The target was a fimbrial protein from Klebsiella, a subunit of the hair-like fibres on the bacterial surface. Its binding site was a long groove between two β-strands, with exposed backbone along the edges, a hydrophobic lining and loops at either end.

Target sequence: MKKNILNITALSLGSMLSIGAYAIDTTITINGKVTAAPCTISNGGTQTVTMPDVSAANMVTAGQTGNWQSFDVKLTDCPAGVNSVTATFSGTPTDNDKYANTIGDNYADNVAVQVQSRSDSTENLGNGKTMTVVIDDSHEASFTLQARPYSLGNTTVGDIRAIMMMDFTYN

The starting design was a 79-residue minibinder: QQRLKVDLDALIYRESLIKKFADLSNEELYALLENDPDLSAADRKAILMQLMYRRRQNAGANPAVDAKIDEMIAKFGKQ

None of these binders was made or tested, and all structures and binding effects were computed.

In the starting model, the binder's first strand, Gln2 to Ile12, lay in the groove and formed backbone hydrogen bonds with both edges. Side chains alternate in direction along a strand, so binder Leu4, Val6, Leu8, Ala10 and Ile12 faced the lining while the intervening residues faced outward. The binder's helices rested against the surface nearby. Each mutant carried one edit to the best design so far, called the incumbent.

Changing binder lysine 45 to histidine gave lower predicted affinity than the incumbent had. This position in the third helix only grazed target Val157, with either side chain. Elsewhere, a salt bridge between binder Asp9 and target Arg161 disappeared, but the contacts at the edited position did not explain the decline.

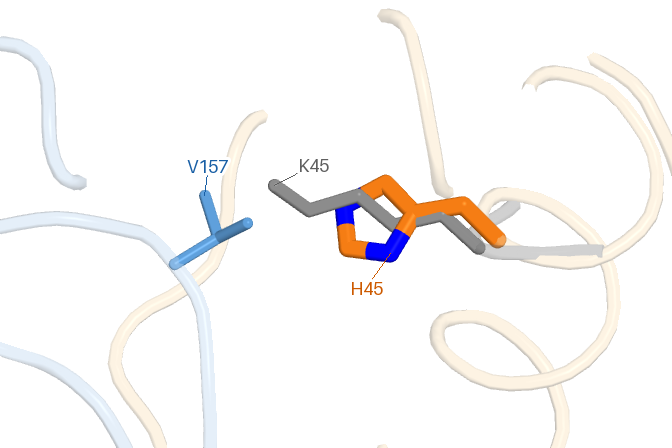
Binder lysine 45 to histidine beside target Val157, with the old side chain in gray, the new one in orange and the target in blue. Dashes in these pictures mark polar contacts in a single prediction; the text follows the consensus of the predictions, so the two can differ.

The valine 6 to isoleucine mutant was set against the incumbent, and its modelled binding was indistinguishable. Binder Val6 paired with the backbone of target Met164 and packed against that residue. Isoleucine kept both interactions and also reached target Phe71 and Met166. The groove apparently had room for another carbon, but filling it brought no clear benefit, and valine stayed.

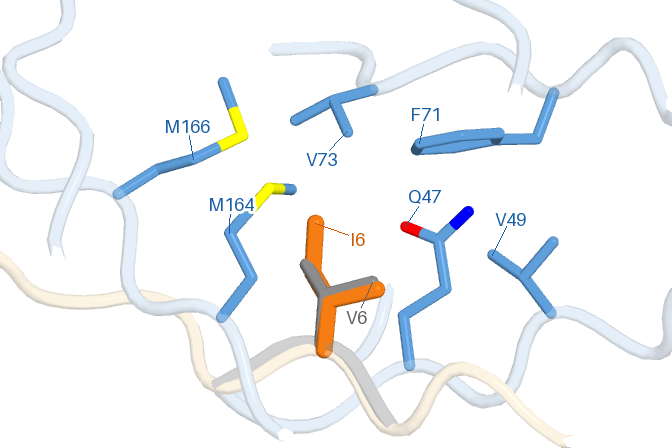
Binder valine 6 to isoleucine, among target residues including Phe71, Met164 and Met166.

With lysine 5 changed to isoleucine, predicted binding remained about the same. This outward-facing strand residue kept its backbone hydrogen bonds to target Gly45 and Gln47 but lost the lysine's packing against target Ile163 and Met165. Meanwhile, binder Leu11 met target Asp159, and binder Gln79 gained a backbone hydrogen bond to target Asp105. Either these gains compensated, or the lysine side chain had contributed little.

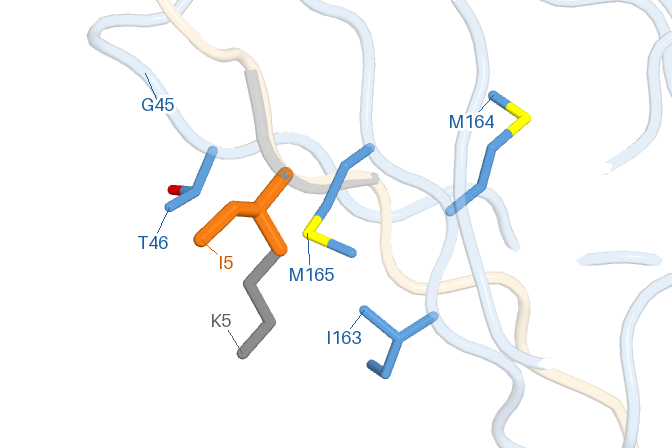
Binder lysine 5 to isoleucine, near target Gly45, Ile163 and Met165.

Glycine 77 to serine gave a binder expected to be on par with the incumbent. In the fourth helix, the glycine had only brushed target Asp105 and Asn106. Serine formed a hydrogen bond to Asn106, while binder Ile73 lost its packing against the same residue, which suggested an even trade.

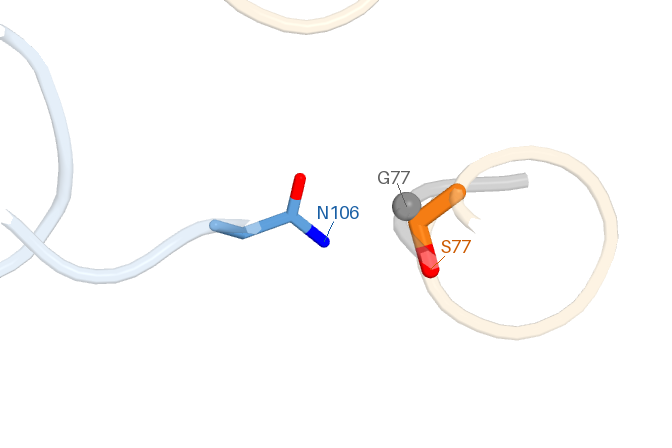
Binder glycine 77 to serine, beside target Asn106.

For leucine 17 to methionine, computed affinity was higher than the incumbent's. Both side chains reached from the first helix to target Val157, and the longer, more flexible methionine may have fitted that hydrophobic patch more comfortably. Target Arg161 also switched its salt bridge from binder Asp9 to Asp7 and came near the like-charged binder Lys5, so the source of the gain was uncertain. This mutant became the incumbent, and Met17 was carried forward.

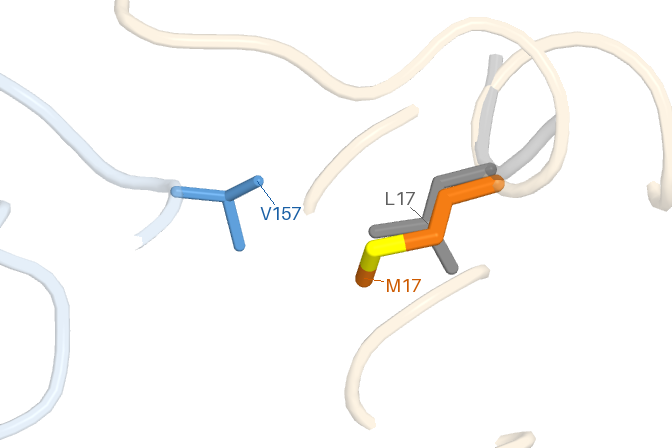
Binder leucine 17 to methionine, next to target Val157.

When arginine 3 to histidine was compared with the new incumbent, predicted binding was much the same. On the strand's outer face, histidine still lay against target Met165 and Asp167 but lost the salt bridge to the aspartate. Target Arg161 parted from binder Lys5 and Asp7, removing both a repulsion and an attraction, and binder Leu8 lost contact with target Phe71. Arg3 was retained, although its salt bridge seemed dispensable, as ion pairs exposed to water often are.

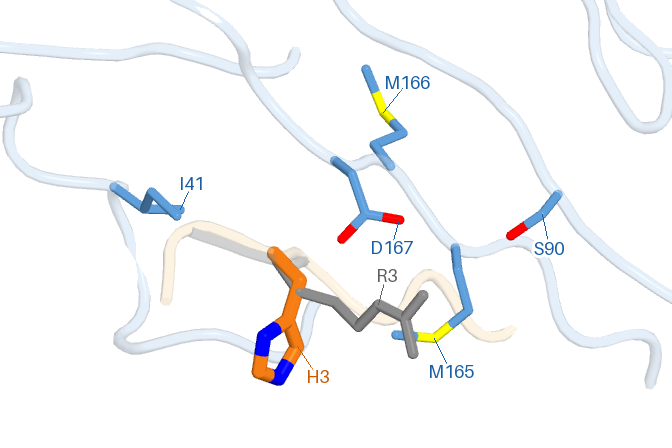
Binder arginine 3 to histidine, with target Met165, Met166 and Asp167 nearby.

On changing tyrosine 13 to arginine, modelled binding deteriorated. In the loop just past the strand, the tyrosine had covered target Asp53, Val54 and Ser55. Arginine preserved the backbone hydrogen bonds to target Val54 and Ala56 but packed only against Asp53. A broad ring seemed to suit this surface better than a flexible cation, even beside an acidic residue.

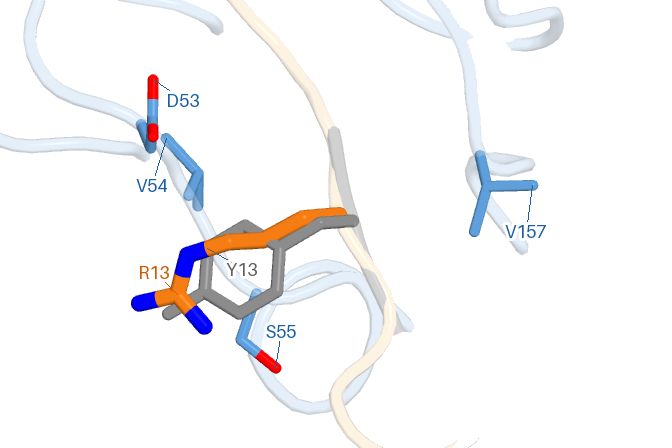
Binder tyrosine 13 to arginine, alongside target Asp53, Val54 and Ser55.

Leucine 11 to phenylalanine was predicted to make a far poorer binder. In the incumbent, this strand residue packed against target Asp53, Gly158 and Asp159, with backbone hydrogen bonds to target Asp53 and Val54. Phenylalanine kept these contacts except for the bond to Asp53. Binder Arg55 also lost its salt bridge to target Asp159, and binder Ile73 left target Asn106. The bulky ring may have disturbed how the helices sat on the target.

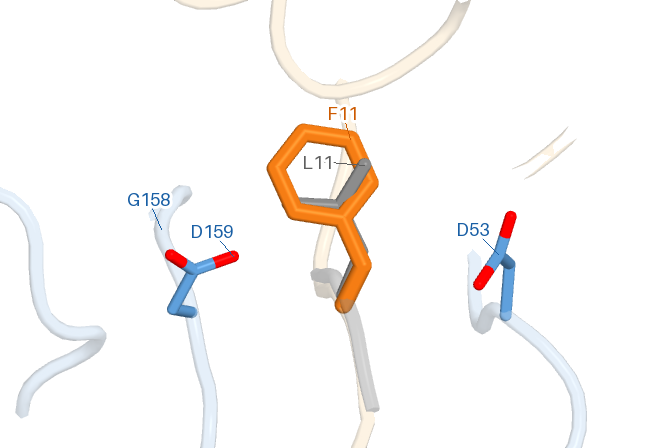
Binder leucine 11 to phenylalanine, amid target Asp53, Gly158 and Asp159.

Glycine 77 to alanine had lower predicted affinity than the incumbent. Like glycine, alanine hardly reached target Asp105 and Asn106. Target Asp159 gained packing from binder Met52 but lost its salt bridge to binder Arg55. Since serine had been tolerated in the earlier incumbent, size alone was a poor explanation. Perhaps a side chain here carried a cost that serine's hydrogen bond could repay.

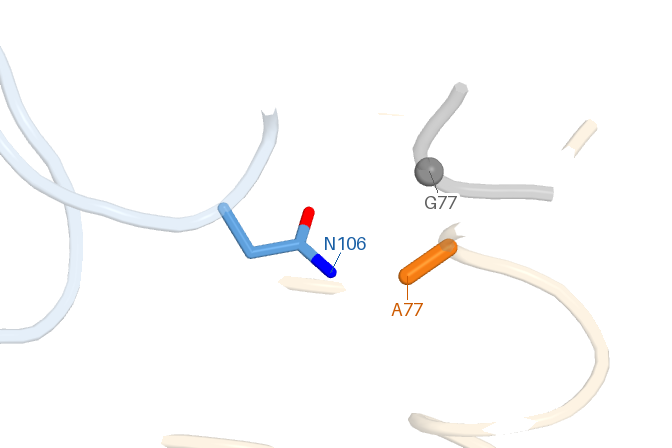
Binder glycine 77 to alanine, beside target Asn106.

The glutamine 1 to tyrosine mutant could not be distinguished from the incumbent in computed binding. At the binder's N-terminus, glutamine had skimmed target Phe168 and Thr169, whereas tyrosine settled against target Asp167. Chain ends tend to be mobile, which may be why the added packing counted for little.

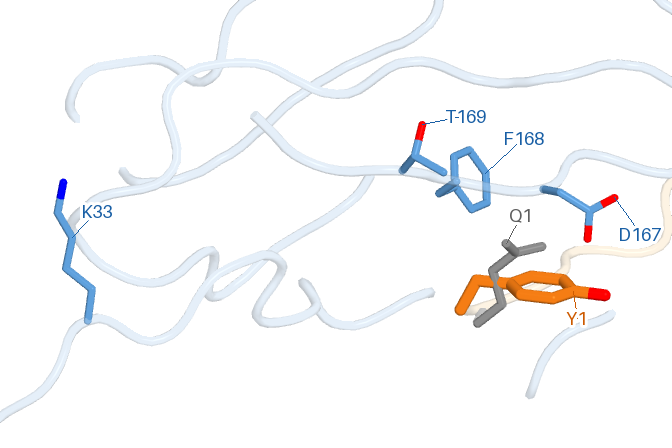
Binder glutamine 1 to tyrosine, near target Asp167, Phe168 and Thr169.

With leucine 11 changed to histidine, predicted binding deteriorated sharply. Histidine made new hydrogen bonds to target Asp159 and the backbone of Gly158, but gave up packing against target Asp53 and Asp159 and the backbone bond to Asp53. In the helices, binder Arg55, Arg56 and Ile73 lost their respective contacts with target Asp159, Met51 and Asn106. Both rings tried at this position thus cost helix contacts, suggesting that leucine's shape mattered more than extra hydrogen bonds.

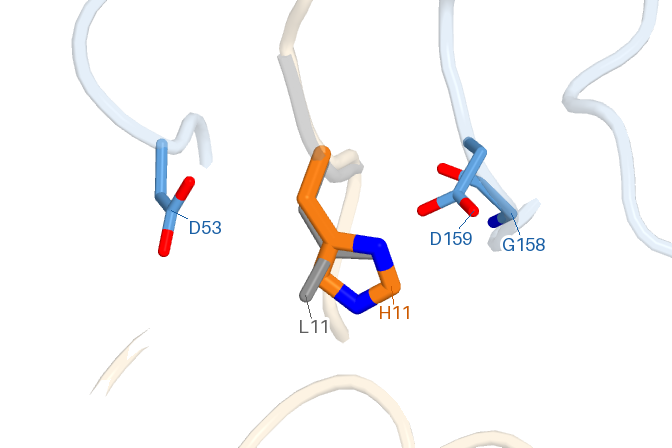
Binder leucine 11 to histidine, amid target Asp53, Gly158 and Asp159.

Tyrosine 13 to histidine yielded a binder expected to be poorer than the incumbent. The smaller ring still touched target Asp53, Val54 and Ser55, and the backbone bonds held, although binder Leu11 lost its packing against target Gly158. Taken with the arginine mutant, this suggested a preference for tyrosine's larger aromatic face. Touching the same neighbours need not mean covering them equally well.

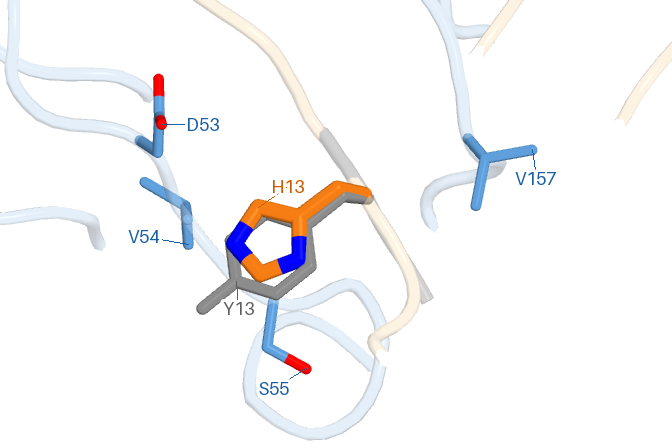
Binder tyrosine 13 to histidine, alongside target Asp53, Val54 and Ser55.

Arginine 56 to histidine gave higher modelled affinity than the incumbent had. From the third helix, arginine had formed a hydrogen bond to the backbone of target Met51 and a salt bridge with target Asp53. Histidine kept the hydrogen bond and packed against Asp53, which also gained a hydrogen bond from binder Gln57. The compact ring may have let the helix settle against this target loop, more than offsetting the lost ion pair. The mutant, carrying Met17 and His56, became the incumbent.

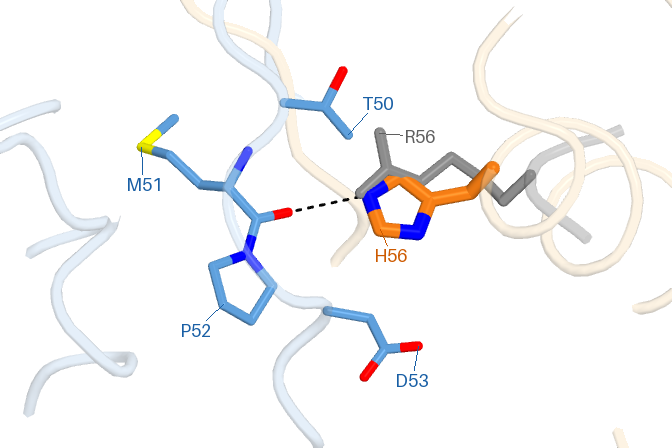
Binder arginine 56 to histidine, by target Thr50, Met51, Pro52 and Asp53.

Valine 6 to isoleucine was tried again on this incumbent, and predicted binding was once more indistinguishable. As before, isoleucine added packing against target Phe71 and Met166 while keeping its contacts with target Met164. Valine, which stayed, appeared to fill this part of the groove adequately in both backgrounds.

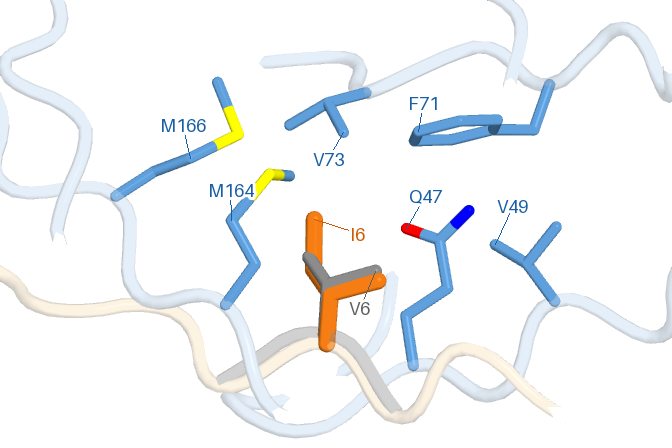
Binder valine 6 to isoleucine, with target Val49, Phe71, Met164 and Met166 around it.

After leucine 4 was changed to isoleucine, computed binding held steady. Both isomers occupied the pocket formed by target Ile41, Gly45, Thr46, Val73, Met166 and Phe168, and both paired with the backbone of Met166. A salt bridge appeared between binder Asp70 and target Arg161 without evident benefit. The pocket seemed indifferent to where the side chain branched, and leucine was kept.

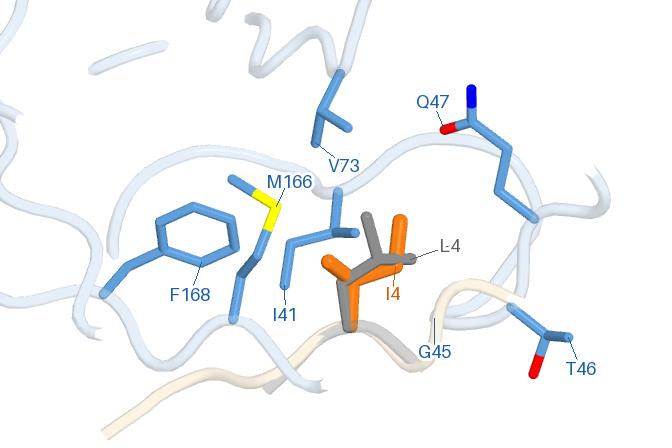
Binder leucine 4 to isoleucine, among target residues including Ile41, Val73, Met166 and Phe168.

Aspartate 9 to lysine was predicted to be a poorer binder than the incumbent. The strand's backbone bonds to target Val49 and Met51 survived, and lysine added packing against target Thr48 and Arg161, but this brought its positive charge close to the arginine's. Target Asp159 gained contact with binder Leu11 and lost its salt bridge to binder Arg55. Because Asp9 had no salt bridge to the target in this incumbent, new repulsion was a plausible cause.

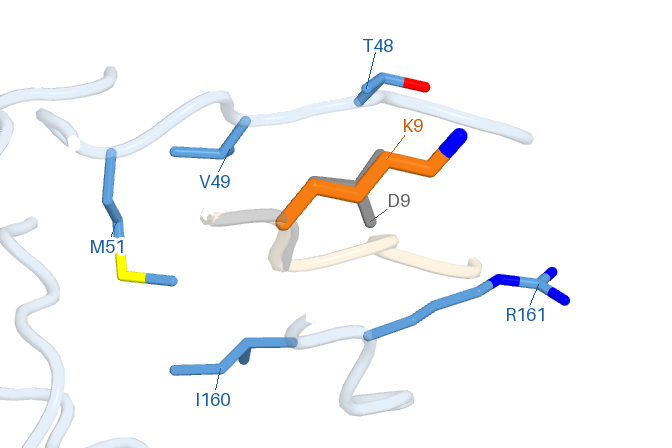
Binder aspartate 9 to lysine, near target Thr48, Val49, Met51 and Arg161.

For glutamate 15 to glutamine, predicted affinity was similar to the incumbent's. The glutamate, in the first helix, had formed a hydrogen bond to target Ser55, whereas glutamine made no lasting contact with the target. That peripheral bond probably added little.

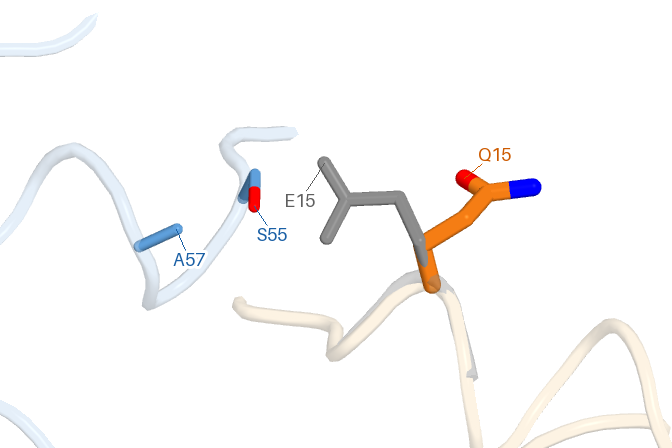
Binder glutamate 15 to glutamine, near target Ser55 and Ala57.

The leucine 8 to glutamate mutant was set against the incumbent, and its predicted binding was far inferior. Midway along the strand, leucine had nestled among target Val49, Phe71, Val113 and Ala162 and paired with the backbone of Ala162. The mutant could not be placed reliably on the target, so its contacts were unknown. The likely obstacle was the cost of stripping water from a carboxylate to bury it in a hydrophobic pocket.

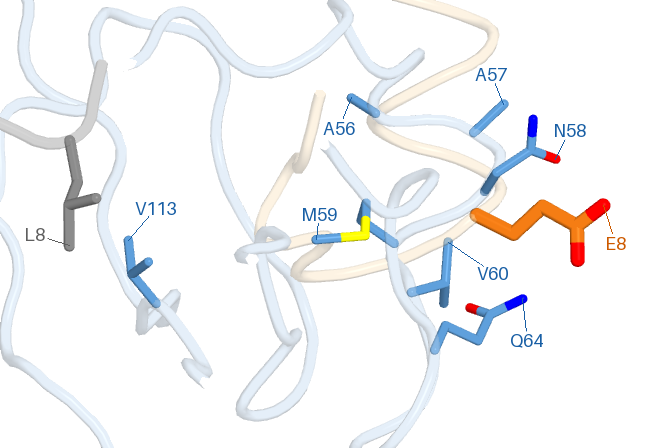
Binder leucine 8 to glutamate, with the mutant laid onto the incumbent's pose and target residues including Ala56, Met59 and Val113 drawn.

The best design overall carried leucine 17 to methionine and arginine 56 to histidine. It was predicted to bind better than the starting design, and its interface was modelled with confidence.

Final sequence: QQRLKVDLDALIYRESMIKKFADLSNEELYALLENDPDLSAADRKAILMQLMYRRHQNAGANPAVDAKIDEMIAKFGKQ

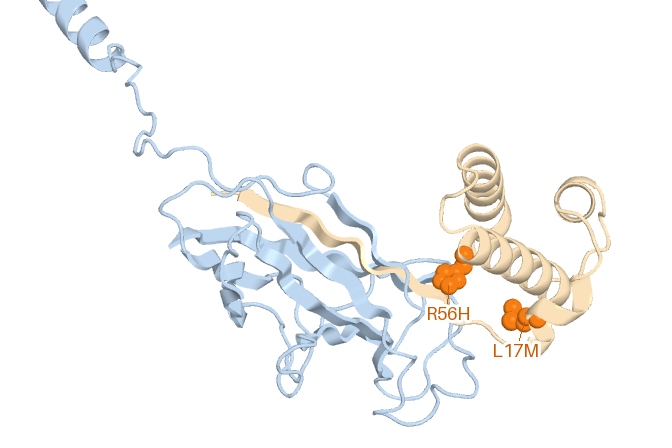
The whole final complex, with the target in pale blue, the binder in pale orange and the side chains that differ from the start as orange spheres.

For this target, the predictions favored a strand paired with both edges of the groove, with binder Leu4, Val6, Leu8, Ala10 and Ile12 turning hydrophobic side chains inward. Isoleucine served about equally well at positions 4 and 6, while positions 10 and 12 were never varied. Near the strand's end, they favored leucine at binder position 11 and tyrosine's broad ring at 13. The predicted gains came from the helices, with methionine at 17 against target Val157 and histidine at 56 against target Met51 and Asp53.

The predictions most strongly disfavored a negative charge at binder position 8 and a ring at 11. They also argued against a positive charge at 9 beside target Arg161, arginine or histidine at 13, histidine at 45 and alanine at 77. The salt bridge from binder Arg55 to target Asp159 vanished in several poorer mutants and may be worth preserving, although no edit isolated it. Side chains at binder positions 1, 3, 5 and 15 tolerated the replacements tried.